Antibody recognition of a fungal CENP-V/GFA domain

The target was a CENP-V/GFA domain-containing protein from the Arthrodermataceae, a family of fungi, and the sequence used may represent only one domain of it. The binder was an antibody Fv, whose VH and VL chains are numbered sequentially here and not by an antibody convention.

Target: MSSKIPDTLTGGCLCKEIQYTIEIPKDISWPPDPHTCWCTQCRKATGSIILHFITFHPSTVKWNGTPAEFVSSAQGRRGFCSKCGTSLYFRDIGLPAEIEICSGTLDEEILENPQLAKDLCDPSCGRFWCKREIKSTIYENSAGKRWLEGSKSRLMYDGE

Starting Fv: VH: QVQLVQSGAEVKKPGSSVKVSCKASGYNFSTYALHWVRQAPGQGLEWIGYIVATYDIREYNQNFKDKATITADESTNTAYMELSSLRSEDTAFYFCARLGVAFDYWGQGTTVTVSS VL: DIQLTQSPSSLSASVGDRVTMSCKSSQSLQYRKSSYNLLAWYQQKPGKAPKLLIYWADTLHSGVPSRFSGSGSGTDFTLTISSLQPEDIATYYCHQRMDGDTFGGGTKLEIK

Computed backbone of the complex, before any changes:
């Protein structure tokens, strides 16, 4: 067992009707694309002011229970538990090798490990849609480059 | 066997409107976005907008927000694009297309000609 | 608003030639840390709809002849025809979907 990269990650919805196990490939790029999004869809979909993600290949995610799916845009599909409402993932139907798991759905045992929590939750791979950031929040000093919109749009500078 | 079949050519006078149809088959019309793309004579391709019939989700190119109206009828698997207040520069070939990994399926195109 | 610049605007080549054409983006088309570059190539013959050739910058669409290939990442992309055939006379467009949908101005390919 690697001292830094676990063999699996586990999580699920509030009511536990939907659970997942992520079987981490040994050649994975670590950390697994941890990022945040401030866009209106992420806020409305979760009721939170910000959404945290990690990214995996769908074949690595083993589901127990079947998420319901909401069509949110041309390409966007949002997985959730139809019983308790927990938002579980986002995917772009034109990018079939990626699923973005909502980091808040990871099991407590995963997030109580300080190094794993940092690897999975620190948005080192980007903070997206910062033009819709709710100003004067605790997130002003978070790590990662700030992007005006989606990845590789225009970087935002302090004071924008 | 995904197919997108568009309505026939239109000749219109300035100031009128036109409604182009795109009938889809061979896939789940309601959940895939159907896009519209314009090509003026001798020019390149220009994206107009899309609709996802489920929940009536629409987005438009800013340049077409006051020109085009995109609608869909799930019962007939048909998308429509209406162009209003036609001008001579609206003369073009108009395509519908499905977005999957890219625009993998296209309609045959509808010529709209605006002349007095 | 991502701009795509194709070059050359037109080119002429002989049957059997190796042909290359360029598409340059004003912003990176690489989706996060993934291998995806959200760029596609289309072939359009006069009076016809565009036909998808390449997606994700380098992935050949089903049914497209293997003489077509795509390469590049980030902002610089290339379409290559390894051995030009008479039926390859067309205009070629690149297209991005990283942010909205934008097409390049096209490269018109003619046979000498």
């Amino acid at each position: 067992m690697s001292s830094k990269i676990p063999d699996t990650l586990t999580g699920g919805c509030l009511c536990k009707e939907i659970q997942y196990t992520i079987e981490i490939p040994k050649d994975i790029s670590w950390p697994p694309d941890p990022h945040t999004c401030w866009c209106t869809q992420c806020r409305k979909a979760t009721g939170s002011i910000i959404l945290h993600f990690i990214t995996f290949h769908p074949s690595t995610v083993k589901w127990n229970g079947t998420p319901a799916e909401f069509v949110s845009s041309a390409q966007g599909r949002r997985g959730f538990c139809s019983k308790c409402g927990t938002s579980l993932y986002f995917r772009d139907i034109g990018l079939p090798a990626e699923i973005e798991i909502c980091s808040g759905t990871l099991d407590e045992e995963i997030l109580e490990n300080p190094q794993l929590a940092k690897d999975l939750c620190d948005p080192s791979c980007g903070r997206f849609w910062c033009k819709r950031e709710i100003k004067s929040t605790i997130y002003e000093n978070s790590a990662g480059k700030r992007w005006l919109e989606g990845s590789k749009s225009r970087l935002m500078y302090d004071g924008e | 066997q995904v197919q997108l079949v568009q309505s026939g050519a239109e000749v219109k006078k300035p100031g009128s409107s036109v409604k182009v149809s795109c009938k889809a088959s061979g896939y789940n019309f309601s959940t895939y976005a159907l896009h519209w793309v314009r090509q003026a004579p001798g020019q390149g391709l220009e994206w107009i907008g899309y609709i996802v019939a489920t929940y009536d989700i629409r987005e438009y190119n800013q340049n077409f927000k006051d020109k085009a109206t995109i609608t869909a009828d799930e019962s007939t698997n048909t998308a429509y694009m209406e162009l209003s207040s036609l001008r001579s520069e609206d003369t073009a070939f108009y395509f519908c297309a499905r977005l999957g990994v890219a625009f993998d399926y296209w309609g045959q195109g509808t010529t709209v000609t605006v002349s007095s | 608003d991502i701009q795509l610049t194709q070059s050359p605007s037109s080119l002429s080549a002989s049957v059997g030639d190796r042909v290359t054409m360029s598409c340059k983006s004003s912003q990176s088309l690489q989706y996060r840390k993934s291998s995806y570059n959200l760029l596609a190539w289309y072939q359009q013959k006069p009076g016809k709809a565009p036909k998808l050739l390449i997606y994700w910058a380098d992935t050949l669409h089903s049914g497209v002849p293997s003489r077509f290939s795509g390469s590049g990442s980030g902002t610089d992309f290339t379409l290559t025809i390894s051995s030009l055939q008479p039926e390859d006379i067309a205009t070629y467009y690149c297209h991005q979907r990283m942010d909205g949908d934008t097409f390049g101005g096209g490269t018109k390919l003619e046979i000498k």

The site was made of loops and short stretches of strand. In the starting design, VH lay against target residues Phe70 to Arg77 and reached Ile93. VL covered the target segment from Asp92 to Glu100, along with Asp33, His35, Cys125 and the loop around Lys152. All structures and outcomes below came from prediction, not measurement, and real binding may differ.

1. VL Gln27Lys was computed to be unfavorable relative to the starting design. The glutamine, in CDR-L1, had only grazed target Lys152 and Ser153. A positive charge beside target Lys152 and Arg154 may have been repelled, but this candidate gave no reliable pose against which to check that idea. The starting design was retained.

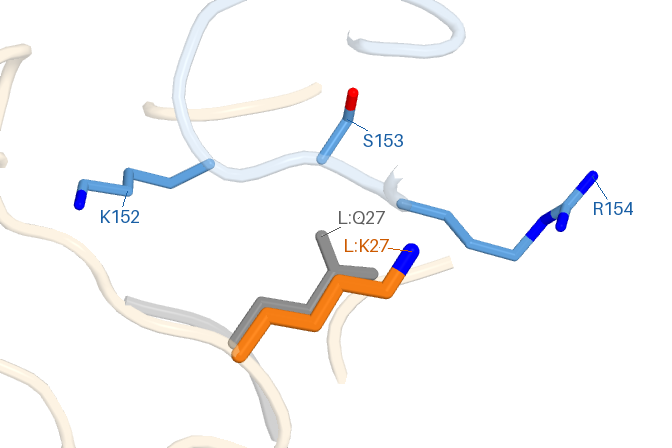
VL Gln27Lys is laid onto the earlier pose near target Lys152, Ser153 and Arg154, with the old side chain in gray, the new one in orange and target residues in blue. Dashes in these pictures mark polar contacts in a single prediction; a bond that most other predictions lack is treated as absent in the text.

2. Together, VL Tyr31Met, Lys33Val and Asp101Asn were computed to be favorable. In CDR-L1, Tyr31 had packed against target Leu95 and Glu98 and hydrogen-bonded to Glu100, whereas methionine kept only the Leu95 contact. Position 33 moved from target Cys125 to Asp33 and Thr55. Position 101, in CDR-L3, made no lasting contact in either form. Nearby, VL Ser34 gained packing and a backbone hydrogen bond with target Glu98, and VH Val101 met target Gly94. VL Arg32 lost its contacts with target His35 and Glu100, and VL Tyr36 its bond to the Ala97 backbone. CDR-L1 seemed to have settled into a better fit, although no single replacement could be credited. This candidate became the best design so far.

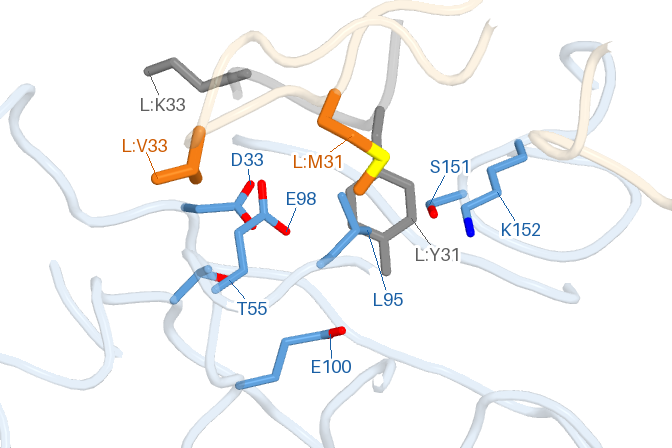
VL Tyr31Met and Lys33Val are shown with target Asp33, Thr55, Leu95, Glu98 and Glu100.

3. The next replacement, VH Tyr55Asn, was computed to be favorable. Tyrosine at this CDR-H2 position had simply rested against target Phe70. Asparagine preserved that contact and added a hydrogen bond to the backbone of Val71, while VH Ile57 gained contact with target Ser73. A short amide can pair with the exposed backbone of a strand, which probably suited this spot better than a bulky ring. Asn55 was carried forward.

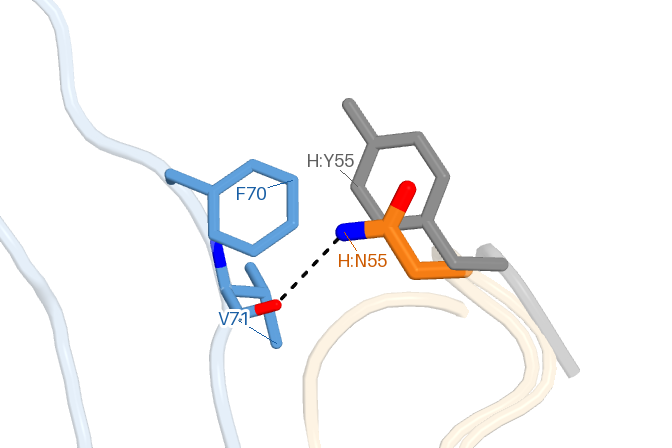
VH Tyr55Asn is shown beside target Phe70 and Val71.

4. A candidate combining VH Thr54Ser, VH Leu99Tyr and VL Trp56Arg was computed to be unfavorable. Serine, lacking the methyl group of threonine, lost the CDR-H2 contact with target Val71. Tyrosine in CDR-H3 packed against target Gln75 as leucine had, and arginine in CDR-L2 reproduced the tryptophan's bond to the Gly94 backbone and its contact with Pro96. Some packing was gained elsewhere, but VH Gly100 lost its backbone bond to target Gln75, and both VH Val101 and VL Arg97 lost interactions with target Gly94. These losses may have caused the decline, but could not be traced to one replacement. None of the three was kept.

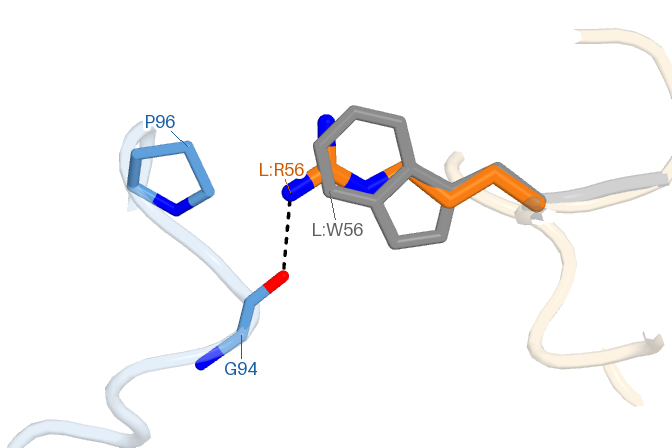
VL Trp56Arg is shown with target Gly94 and Pro96, the old binder laid onto the new pose.

5. In CDR-H3, VH Gly100Ile was computed to be favorable. Glycine had offered only a backbone hydrogen bond to target Gln75. Isoleucine retained it and also packed against target Ile93. Covering that nonpolar side chain, and perhaps stiffening the loop, apparently outweighed the packing lost between VH Leu99 and target Gln75 and between VL Leu38 and target Leu95. The candidate became the best design so far.

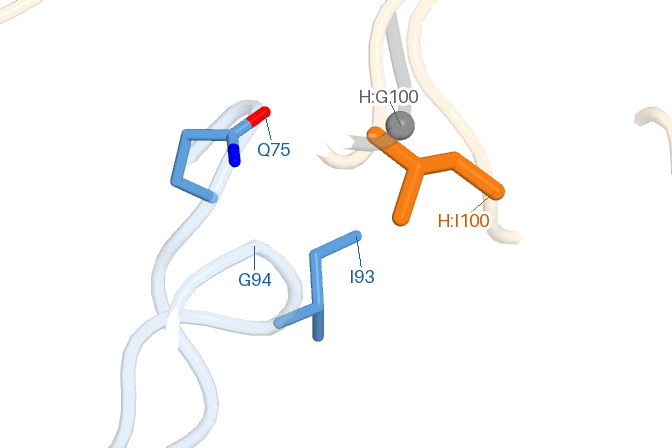
VH Gly100Ile is shown with target Gln75, Ile93 and Gly94, the old binder laid onto the new pose.

6. Shortening the same side chain, VH Ile100Val, was computed to be neutral. Valine kept both the backbone bond to target Gln75 and the packing against Ile93, although a few VL interactions with target Ser151 and Lys152 lapsed. Either β-branched hydrophobic residue therefore appeared sufficient. Isoleucine stayed.

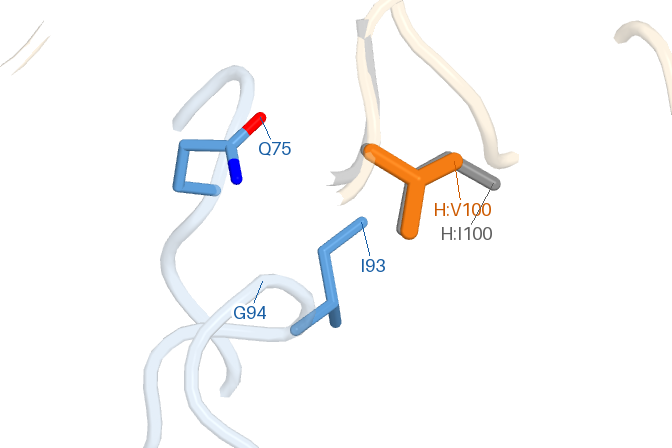
VH Ile100Val is shown with target Gln75, Ile93 and Gly94.

7. VL Asp99Leu made no appreciable computed difference. The aspartate, in CDR-L3, had lain close to the like-charged target Glu149. Leucine removed that pairing but only brushed target Ser153, and VL Arg32 lost its bond to the Ser151 backbone. The repulsion may have been weak, or its relief offset by the lost bond. Aspartate was retained.

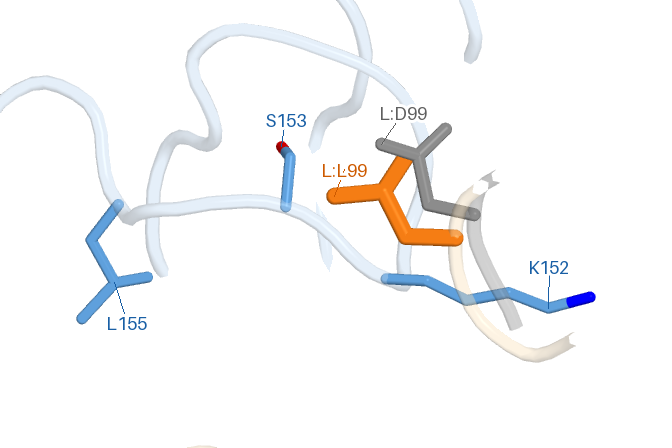
VL Asp99Leu is shown near target Lys152, Ser153 and Leu155.

8. For VL Tyr36Leu, the computed outcome was essentially unchanged. The CDR-L1 tyrosine had packed against target Leu95 and Ala97, while leucine scarcely reached Leu95. VL Leu38 regained contact with target Leu95, however, suggesting that a neighbor could share the task of covering it. The replacement was not adopted.

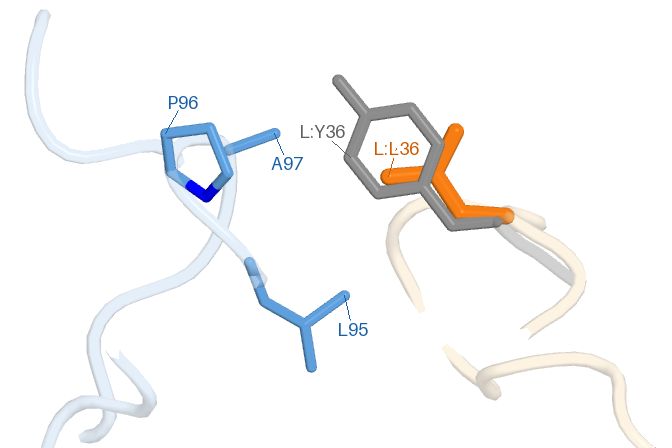
VL Tyr36Leu is shown with target Leu95, Pro96 and Ala97.

9. VH Asn55Asp was computed to be unfavorable. Aspartate lost the hydrogen bond to the target Val71 backbone and hardly met Phe70. The loosening spread along CDR-H2, with VH Thr54 leaving target Val71 and VH Ile57 leaving Ser73. The two side chains are nearly the same size, but a carboxylate cannot donate a hydrogen bond and is costly to remove from water. The advantage of asparagine over tyrosine thus probably came from its neutral amide, not merely its smaller size. Asn55 remained.

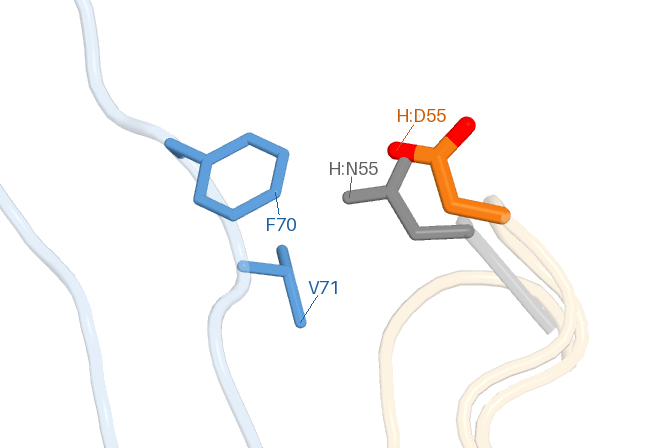
VH Asn55Asp is shown beside target Phe70 and Val71.

10. Trimming CDR-H3 with VH Leu99Ala was computed to be unfavorable. Both residues made only marginal contact with target Gln75, so direct contacts did not explain the result. The visible change was at VL Arg97, which gained a hydrogen bond to target Gln75 but lost its salt bridge to Asp92 and its bond to the Gly94 backbone. That Gly94 bond had also vanished in the candidate carrying VH Tyr99, so leucine may have been the size that held the arginine in place. Leucine was kept.

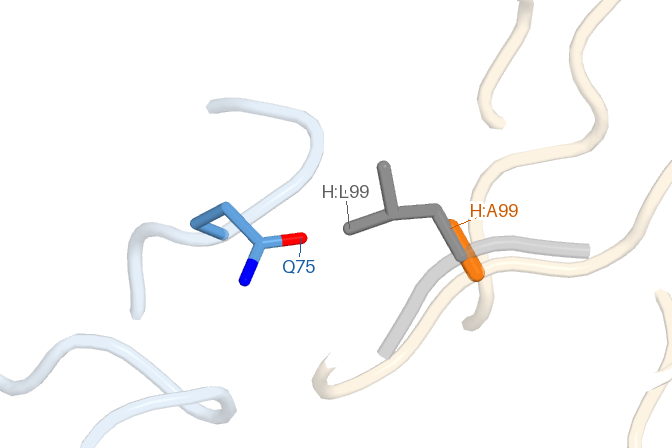
VH Leu99Ala is shown next to target Gln75.

11. VH Ala33Val, VH Tyr50Phe and VL Arg32Ser were together computed to be strongly unfavorable, and the pose shifted. Valine in CDR-H1 and phenylalanine in CDR-H2 both still packed against target Ala74, but the tyrosine hydroxyl's bond to its backbone was gone. VL Arg32 had formed a salt bridge with target Asp33, packed against Phe128 and bonded to the Ser151 backbone, despite lying near Arg154. Serine kept only a faint contact with Phe128. Loss of the arginine was a plausible cause, as was crowding by valine near target Ala74, but the effects could not be separated. All three replacements were discarded.

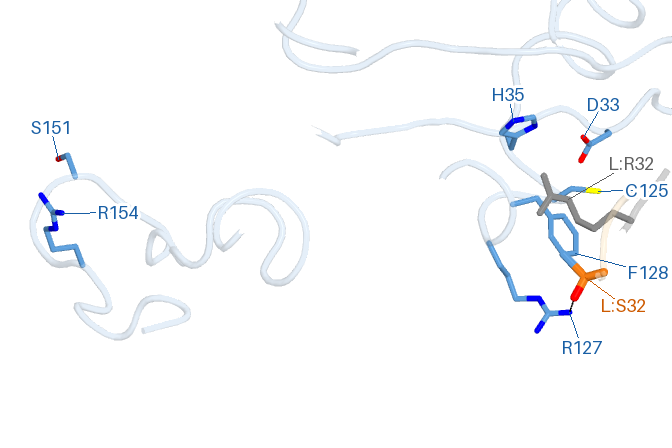
VL Arg32Ser is shown with target residues including Asp33, Phe128, Ser151 and Arg154.

12. On its own, VH Tyr50Asp was computed to be neutral. Aspartate gave up the hydrogen bond to the target Ala74 backbone and most of the packing there, while VH Val52 came into contact with Ala74. The tyrosine's bond therefore seemed dispensable, making its loss an unlikely sole cause of the preceding result. The best design so far kept Tyr50.

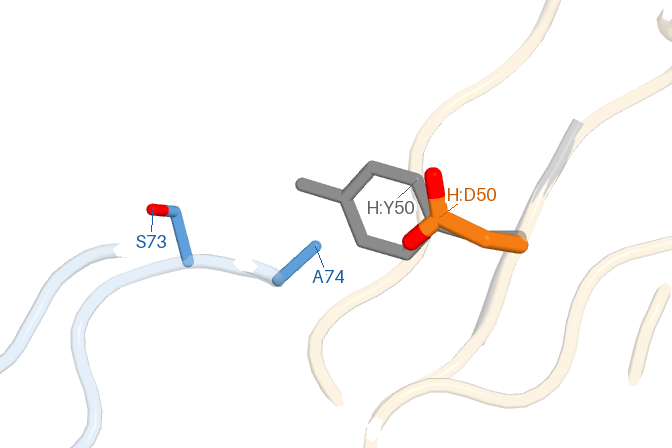
VH Tyr50Asp is shown with target Ser73 and Ala74.

13. Lengthening a CDR-H3 side chain with VH Val101Ile had no notable computed effect. Both residues packed against target Gly94, and the extra carbon found no new partner. Valine was retained.

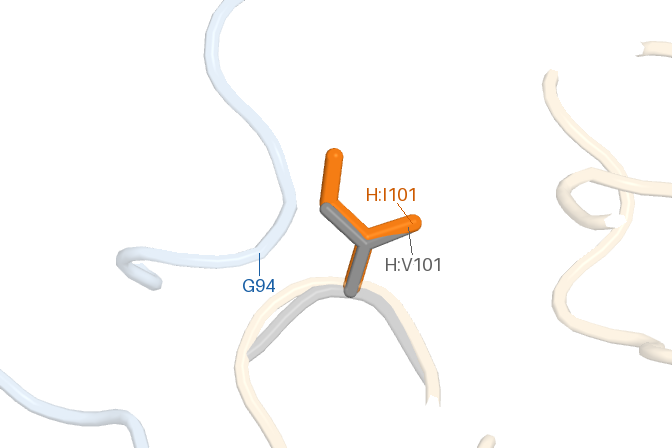
VH Val101Ile is shown against target Gly94.

14. VH Tyr50Lys was computed to be strongly unfavorable. Lysine packed against target Ala74 without bonding to its backbone, and VH Val52 again joined that contact. Further off, VL Met31 lost contact with target Lys152 and VL Arg32 its bond to Ser151, but similar losses had been harmless with VH Val100. The contacts thus did not account for so large a penalty. Since aspartate had been tolerated, the positive charge or the length of lysine was the likelier difficulty. Tyrosine stayed.

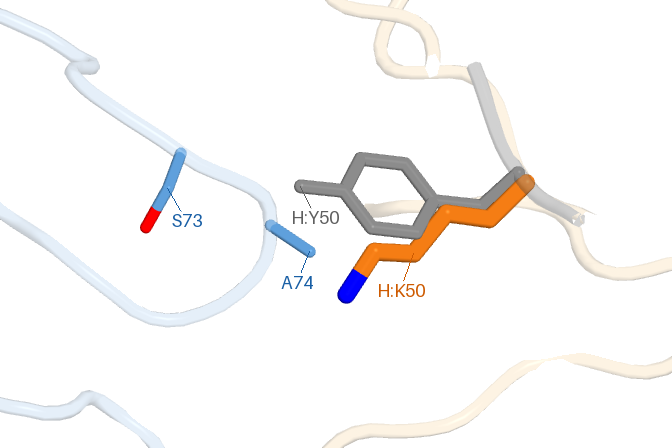
VH Tyr50Lys is shown with target Ser73 and Ala74.

15. In CDR-L3, VL Arg97Ile was computed to be unfavorable. Arginine had formed a salt bridge with target Asp92 and a hydrogen bond to the Gly94 backbone. Isoleucine could make neither and only skimmed target Lys152, while VL Tyr36 lost its packing against target Leu95. The polar interactions seemed to be worth more than relief from the like charge of Lys152, consistent with the result for VH Leu99Ala. Arginine was kept.

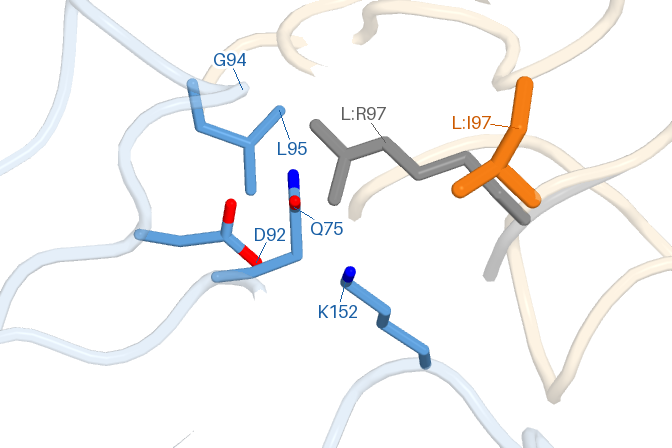
VL Arg97Ile is shown with target Gln75, Asp92, Gly94, Leu95 and Lys152.

The best design overall was candidate 5, which carried VH Tyr55Asn and Gly100Ile with VL Tyr31Met, Lys33Val and Asp101Asn. It was computed to be far more favorable than the starting design, and its interface was predicted with confidence.

Final Fv: VH: QVQLVQSGAEVKKPGSSVKVSCKASGYNFSTYALHWVRQAPGQGLEWIGYIVATNDIREYNQNFKDKATITADESTNTAYMELSSLRSEDTAFYFCARLIVAFDYWGQGTTVTVSS VL: DIQLTQSPSSLSASVGDRVTMSCKSSQSLQMRVSSYNLLAWYQQKPGKAPKLLIYWADTLHSGVPSRFSGSGSGTDFTLTISSLQPEDIATYYCHQRMDGNTFGGGTKLEIK

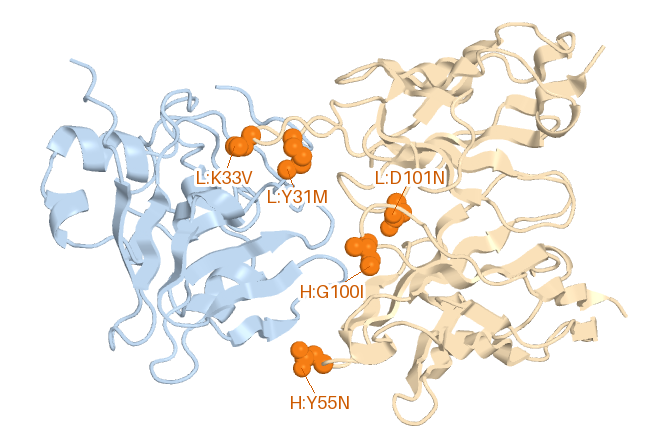
The whole final complex is shown with the target in pale blue, the binder in pale orange and the side chains that differ from the start as orange spheres.

For this target, the predictions favored a neutral amide at VH 55, pairing with the target Val71 backbone, and isoleucine or valine at VH 100, covering target Ile93 while the main chain bonded to Gln75. They favored arginine at VL 97 for target Asp92 and Gly94, with leucine at VH 99 as its likely support. Met31, Val33 and Asn101 in VL were supported only as a set. VL Arg32, facing target Asp33 and Phe128, appeared worth preserving, although it was never tested alone. There was latitude at VL 36, VL 99 and VH 101, and VH 50 accepted tyrosine or aspartate. The predictions argued most strongly against lysine at VH 50 and the combination of VH Val33, VH Phe50 and VL Ser32. They also disfavored lysine at VL 27, aspartate at VH 55, alanine at VH 99 and isoleucine at VL 97.